Q: The target is a DUF3617 family protein from unclassified Alphaproteobacteria, possibly a single domain of it.

Target sequence: MRTVFVLVSALLPSVSLADSVRHLSVPERFWGTWAPDTDLCRDHKAIFVVSAKGYVTSQASCTVQWVTETAGAGGSIYSAHMRCSNPDAPDEITEVNRVIVPNDRGELSAGPDFGQLKSYRRCPAN

Starting minibinder sequence: SEAEREIEEMKETMEELVKENPDAEPGYLYIENYIGSLSEEEREEELEKIKKMFKNFLKFVKRLSQ

The predicted pose of the binder on its target:
Amino acid sequence: MRTVFVLVSALLPSVSLADSVRHLSVPERFWGTWAPDTDLCRDHKAIFVVSAKGYVTSQASCTVQWVTETAGAGGSIYSAHMRCSNPDAPDEITEVNRVIVPNDRGELSAGPDFGQLKSYRRCPAN
Amino acid sequence: SEAEREIEEMKETMEELVKENPDAEPGYLYIENYIGSLSEEEREEELEKIKKMFKNFLKFVKRLSQ
């Protein structure tokens, strides 16, 4: 058995062009109160409220640990990594991820993954 | 009424905590939105739920301060 092995070592560029950006807090563009429709801005079961590190819904009170921003075909895609508690068990903390995709109309799509995105509109400030 | 007084005291406490810790604001705004969705009669009926939400808000603020 003859095995002729020629090792060709190619030095690949160490530079990666497809990087993500890690933010320590939610970018300011997402802060505010959000609802599926502006008619639902007073419906406590439909809204969520976001700040730099806070994220609150009817089902969860969350602290944002970091946000990963990745370039997508239509713009940036954000993934918020959070620690959340349920109102019925406030001392039980779970790790939760949310995908957030902004658009040019001041709206966003958000959900647990790309297959479950829902659209939201910003509620007016008082 | 007694319920409205208790609610006002909780709101004042939450407002002060938000000034000290801006990341508590989502919790406060959520609770304020809930209270604002209720009539005065409903606020009396729901007072214990509002108190529970307030207690949970205080726990959340403690976590933010750590």
């Amino acid at each position: 058995m003859r095995t002729v092995f020629v090792l060709v070592s190619a030095l690949l560029p160490s530079v990666s062009l497809a990087d993500s950006v890690r933010h320590l807090s939610v970018p300011e563009r997402f802060w505010g109160t959000w609802a599926p429709d502006t008619d639902l801005c007073r419906d406590h079961k439909a809204i969520f409220v976001v700040s730099a590190k806070g994220y609150v819904t009817s089902q969860a009170s969350c602290t944002v640990q970091w946000v990963t921003e990745t370039a997508g075909a239509g713009g940036s895609i954000y993934s918020a990594h959070m620690r959340c508690s349920n109102p019925d068990a406030p001392d039980e903390i779970t790790e939760v991820n949310r995908v957030i995709v902004p658009n040019d109309r001041g709206e966003l799509s958000a959900g647990p993954d790309f297959g479950q995105l829902k659209s939201y509109r910003r509620c007016p400030a008082n | 009424s007694e319920a409205e007084r208790e609610i006002e005291e909780m709101k004042e406490t939450m407002e002060e905590l938000v000034k000290e810790n801006p990341d508590a604001e989502p919790g406060y705004l959520y609770i304020e939105n809930y209270i604002g969705s209720l009539s005065e009669e409903e606020r009396e009926e729901e007072l214990e739920k509002i108190k529970k939400m307030f207690k949970n808000f205080l726990k959340f603020v403690k976590r933010l301060s750590q």

A: All structures and binding outcomes here are computational predictions, and none has been measured.

Q: The first design has Y30S and N33E. Binder Tyr30 lies against target His44, Ile47 and Val56 to Ser58, while Asn33 contacts Arg42 and Ile47 and hydrogen-bonds to the Cys41 backbone. Tell me what the pair does to predicted affinity.

A: Lowers it sharply, leaving no reliable bound structure. Serine probably cannot cover the surface the ring did, though the new negative charge could also hurt. The starting sequence remains the template, meaning the best design so far.

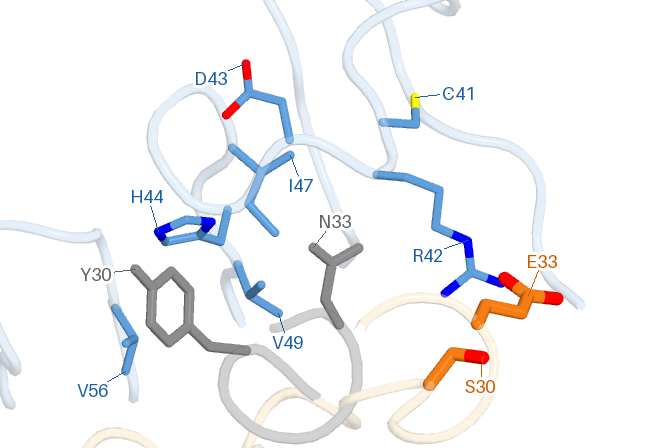
Y30S and N33E overlaid on the template's pose near target Cys41, His44 and Ile47, with old side chains gray, new ones orange and target residues blue. Only one of the repeated predictions is pictured each time, with dashes for its possible hydrogen bonds; the text goes by what most predictions agree on, which may be fewer bonds.

Q: Binder Tyr34 rests on target His44, and Arg63 touches Ile93 and hydrogen-bonds to Ser85 and the Pro90 backbone. Is the Y34R, R63K variant expected to bind worse?

A: Yes, far worse, with no dependable docking. Lysine lacks arginine's broad hydrogen-bonding head, and position 34 loses an aromatic ring. Either could be responsible.

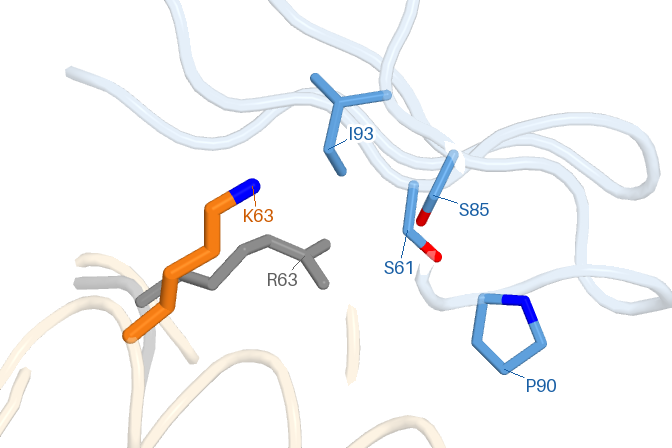
R63K overlaid on the template's pose beside target Ser61, Ser85, Pro90 and Ile93.

Q: Y30N replaces the binder's tyrosine over target Ile47 and Val56, and K59R replaces a lysine that touches Pro90 and forms a salt bridge with Asp91. Keep or toss, binding-wise?

A: Toss; predicted binding worsens greatly, and the binder's placement is uncertain. Arginine preserves the charge, so the lost ring is the likelier cause.

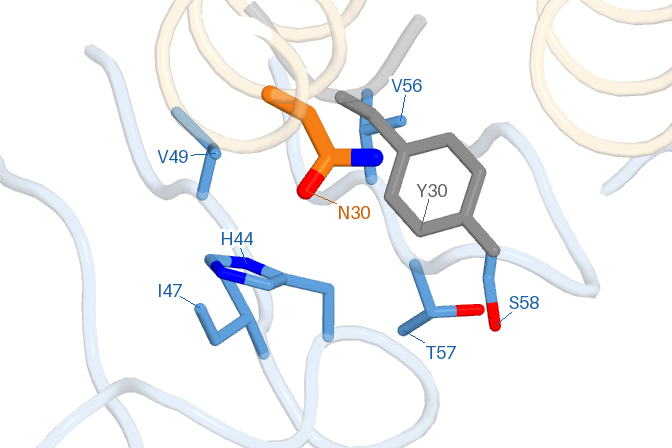
Y30N among target His44, Ile47, Val49, Val56 and Ser58.

Q: Binder Asn33 bonds to the target's Cys41 backbone, and Lys59 pairs with Asp91. If N33R and K59S were the only differences from the template, would predicted binding remain the same?

A: No, it would increase greatly, and this becomes the template. Arg33 lies against Ile47, while Ser59 gives up the salt bridge and hydrogen-bonds to the Pro90 backbone. Binder Lys52 and Met53 now reach target Pro87, and Asn56 trades its bond to the Pro87 backbone for one to Ser61, although Arg63 loses its bond to Pro90. A small serine may let the helix settle against this loop, but the mutations' contributions cannot be separated.

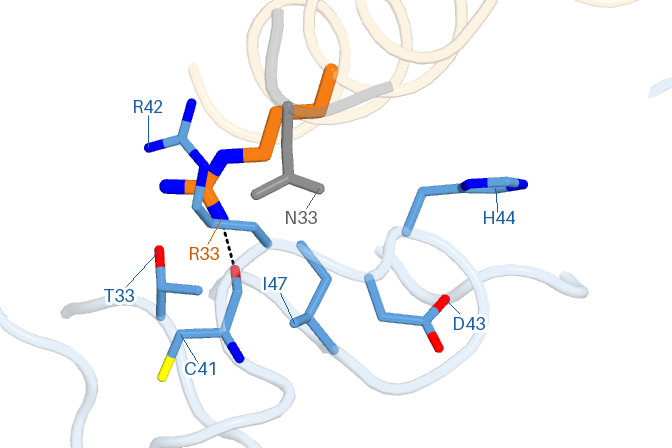
N33R near target Thr33, Cys41, Arg42 and Ile47.

Q: Binder Met53 sits against target Pro87. Tell me what M53L does to predicted affinity.

A: Raises it, so Leu53 joins the template. It still touches Pro87, and some packing elsewhere is lost, including binder Pro26 on target Gly54 and Val56. The contacts don't explain the gain, though a less flexible hydrophobic side chain may suit the rigid proline ring.

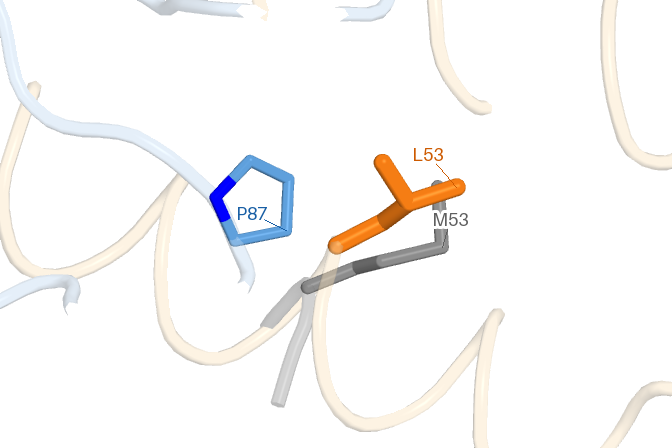
M53L beside target Pro87.

Q: Binder Gly27 grazes target Val56, and Tyr30 covers Ile47 and Val56 to Ser58. Is the G27W, Y30L variant predicted to bind worse?

A: Yes, much worse, and no convincing complex emerges. Tryptophan may be too bulky where glycine sat, or leucine may be a poor substitute for a flat ring.

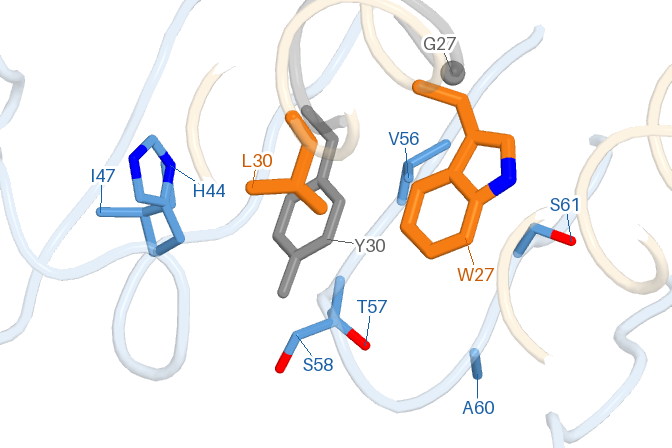
G27W and Y30L near target Ile47, Val56, Thr57 and Ser58.

Q: Binder Pro26 touches target Val49 and Ser51. Asn56 nestles against the stretch from Ser85 to Pro90, hydrogen-bonding to Ser61, Ser85 and the backbone of Ser85 and Asn86. P26Q with N56A: keep or toss?

A: Toss; modelled binding falls steeply, with no trustworthy pose. Alanine's side chain cannot make hydrogen bonds, which is a plausible cause, although glutamine at 26 may contribute.

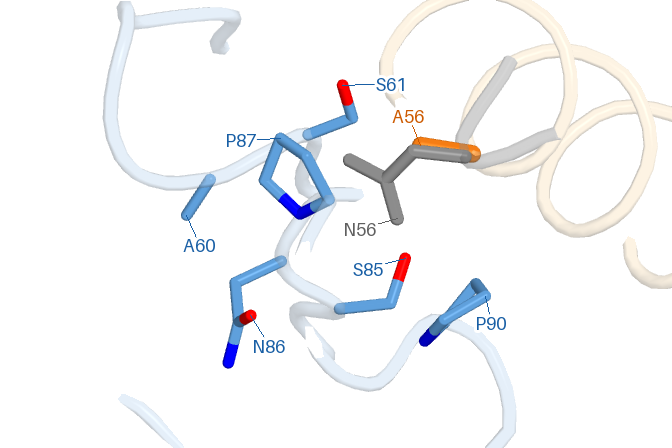
N56A overlaid on the template's pose among target Ser61, Ser85, Asn86 and Pro87.

Q: Binder Glu6, in the first helix, has no lasting target contact, and Pro26 meets target Val49 and Ser51. With only E6L and P26A changed, would predicted binding remain the same?

A: No, it would increase, and both enter the template. Leu6 also makes no lasting contact, Ala26 only brushes Val49, Ser51, Gly54 and Val56, and binder Arg33 gains contact with target Thr33. That hardly accounts for the improvement. Both new residues favor helices and might steady the binder's fold.

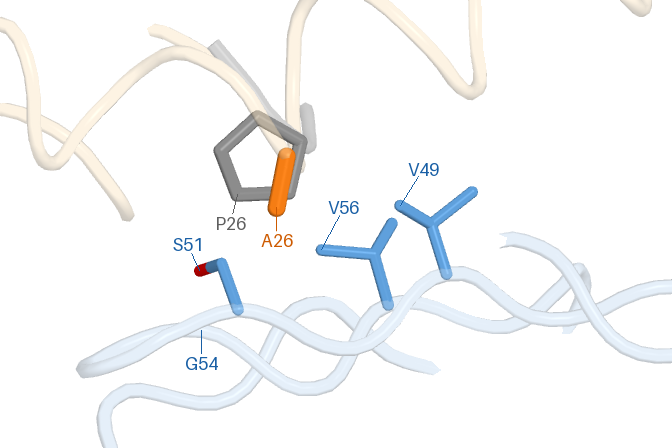
P26A beside target Val49, Ser51, Gly54 and Val56.

Q: Binder Lys52 touches target Pro87 and forms a salt bridge with Asp88, and Ser59 bonds to the Pro90 backbone. Tell me what K52D with S59L does to expected affinity.

A: Lowers it considerably. Asp52 loses steady contact, and Leu59 touches Pro90 without the hydrogen bond. Binder Leu53 leaves Pro87, and Asn56 loses its bonds to Ser61 and the Ser85 backbone. Repulsion from Asp88, leucine's bulk or both may dislodge the helix.

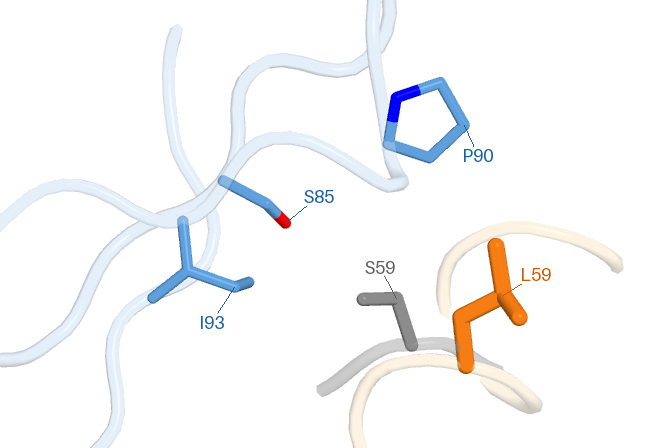
S59L near target Ser85, Pro90 and Ile93.

Q: A26P puts proline back where the binder skims target Val49 and Val56, and N56F replaces the asparagine bonded to Ser61 and Ser85. Is this variant predicted to bind worse?

A: Yes, far worse. Pro26 packs more fully than alanine, and Phe56 touches Ser61, Asn86, Pro87 and Pro90, but the asparagine's hydrogen bonds vanish. Binder Ser59 loses its bond too, and Phe60 leaves target Gly54 and Thr63. Greasy bulk seems a poor match for this polar site, though the proline may share the blame.

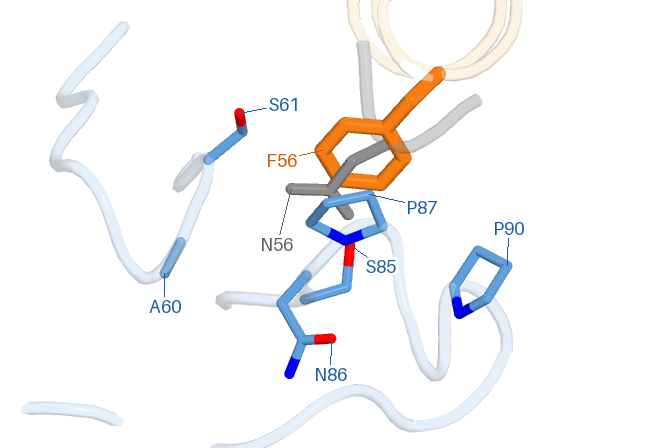
N56F among target Ser61, Ser85, Asn86, Pro87 and Pro90.

Q: K52Y changes the binder's partner for target Asp88, and N56K its partner for Ser61 and Ser85. Keep or toss?

A: Toss; predicted binding is much weaker, and the docking is unreliable. Tyrosine cannot form the salt bridge, and lysine, though polar, is longer than asparagine and cannot accept hydrogen bonds. Either might unseat the binder.

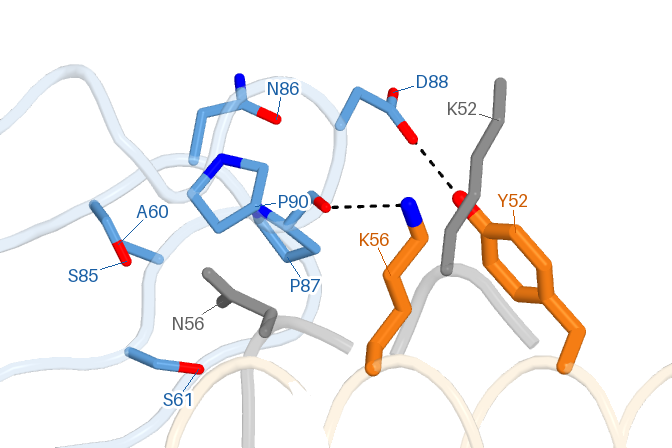
K52Y and N56K near target Ser61, Ser85, Pro87 and Asp88.

Q: Binder Asp23 rests against target Lys53, and Asn56 bonds to Ser61 and Ser85. If D23G and N56F were the only differences, would predicted binding remain the same?

A: No, it would decrease greatly. Gly23 scarcely reaches Lys53, and Phe56 again packs without hydrogen bonding. Binder Lys52 loses Pro87 and Asp88, and new packing by Glu25, Ala26 and Leu29 does not compensate. Suspicion of N56F grows, although it again comes with another mutation.

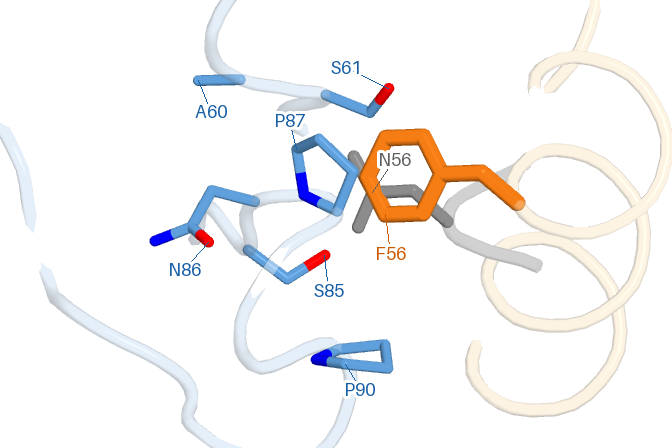
N56F beside target Ser61, Ser85, Pro87 and Pro90.

Q: Binder Tyr30 now spans target Ile47, Val49, Val56, Thr57 and Ser58, and hydrogen-bonds to the Ser58 backbone. Tell me what Y30Q alone does to predicted affinity.

A: Lowers it drastically, leaving no credible bound arrangement. This time position 30 is the only change. Glutamine can hydrogen-bond, but presumably cannot replace a broad ring on this largely hydrophobic patch.

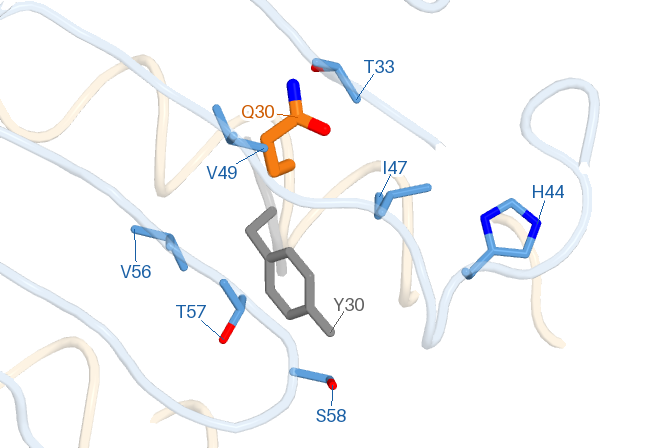
Y30Q overlaid on the template's pose near target Ile47, Val49, Val56 and Ser58.

Q: Binder Asp23 touches target Lys53, and Leu64 touches Thr63. Is the D23N, L64H variant expected to bind worse?

A: Yes, by a wide margin. Both new residues keep those partners, but binder Asn56 loses its bond to Ser61 and contact with Asn86, and Phe60 leaves Gly54. Removing a negative charge near lysine, or making position 64 more polar, may shift the fit.

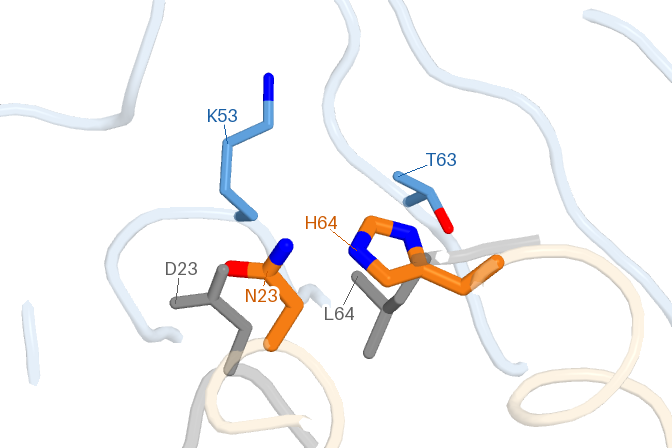
D23N and L64H beside target Lys53 and Thr63.

Q: Binder Phe60 lies across target Gly54, Val56, Ser61, Cys62 and Thr63. F60W: keep or toss?

A: Toss; computed binding worsens markedly, even though tryptophan adds hydrogen bonds to Thr63 and the Cys62 backbone. Binder Lys52 loses Pro87, and Asn56 loses its packing and backbone bond at Ser85. The larger ring probably nudges the helix out of position, costing more than the new bonds return.

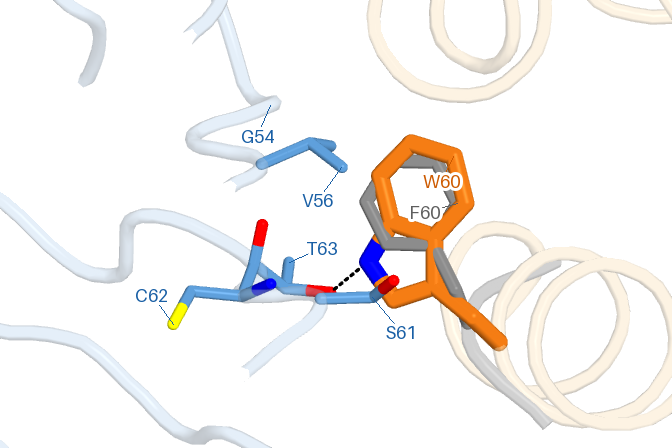
F60W against target Gly54, Val56, Ser61, Cys62 and Thr63.

Q: Binder Tyr30 covers the target patch around Ile47 and Val56 and bonds to the Ser58 backbone. If Y30F were the only difference, would predicted binding remain the same?

A: Yes, about the same, so the template keeps tyrosine. Phenylalanine retains all the packing and drops the hydrogen bond. Alongside Y30Q, this suggests that the ring matters and the hydroxyl is dispensable.

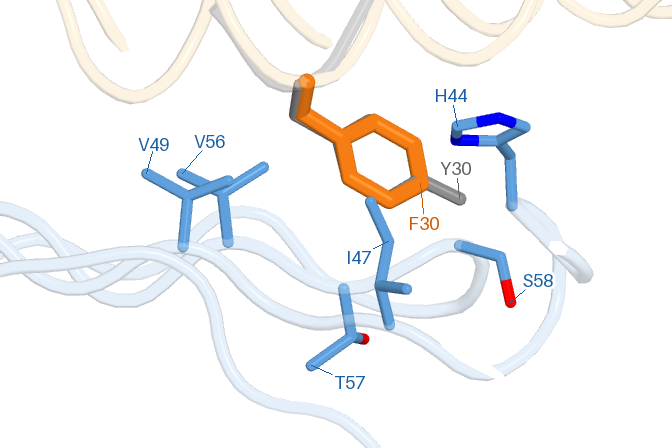
Y30F over target Ile47, Val49, Val56, Thr57 and Ser58.

Q: Binder Arg33 lies against target Thr33 and Ile47, and Ser59 bonds to the Pro90 backbone. Tell me what R33I with S59Q does to predicted affinity.

A: Lowers it substantially. Ile33 touches His44 and Val49 instead, and Gln59 has no stable contact. Binder Phe60 loses Val56, and Arg63 loses a bond to the Arg83 backbone. Arginine's reach, serine's compactness or both may be needed.

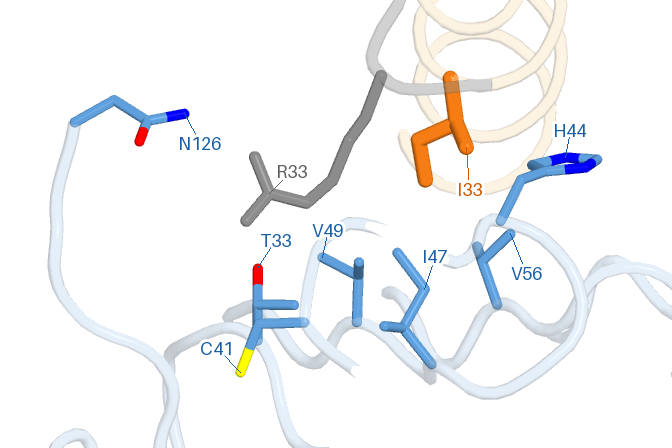
R33I near target Thr33, His44, Ile47 and Val49.

Q: Binder Lys55 just grazes target Pro90. Is the K55R variant predicted to bind worse?

A: No, about equally, and the template is unchanged. Arginine is just as marginal a contact, so exchanging positive side chains at this edge probably matters little.

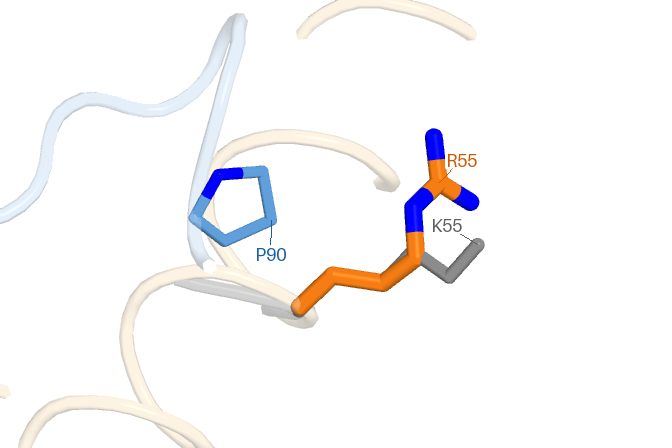
K55R beside target Pro90.

Q: Which design is best overall?

A: The one carrying E6L, P26A, N33R, M53L and K59S. It is predicted to bind far better than the start, with a confidently modelled interface.

Its sequence: SEAERLIEEMKETMEELVKENPDAEAGYLYIERYIGSLSEEEREEELEKIKKLFKNFLSFVKRLSQ

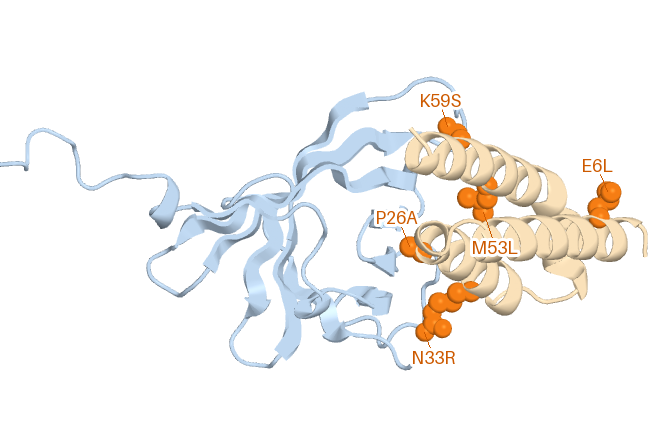
The final complex, with the target pale blue, the binder pale orange and side chains that differ from the start as orange spheres.

Q: What does this target want from a binder?

A: The predictions favor an aromatic ring at binder position 30, tyrosine or phenylalanine, over target Ile47, Val49 and Val56. On the third helix they favor Phe60 across Val56 and Ser61 to Thr63, and Leu53 against Pro87.

With evidence only from paired mutations, they also favor Asn56 bonding to target Ser61 and Ser85, a small Ser59 at the Pro90 backbone, positive Lys52 opposite Asp88 and Arg63 reaching Ser85. Binder Arg33 on target Thr33 and Ile47, Asp23 by Lys53 and Leu64 on Thr63 complete the preferred set.

They disfavor removing the ring at 30 or enlarging the one at 60 and, less certainly, replacing Asn56, adding bulk at 59 or putting a negative charge at 52. New contacts appear to be a poor trade when they disturb the binder's fit from target Ser85 to Pro90.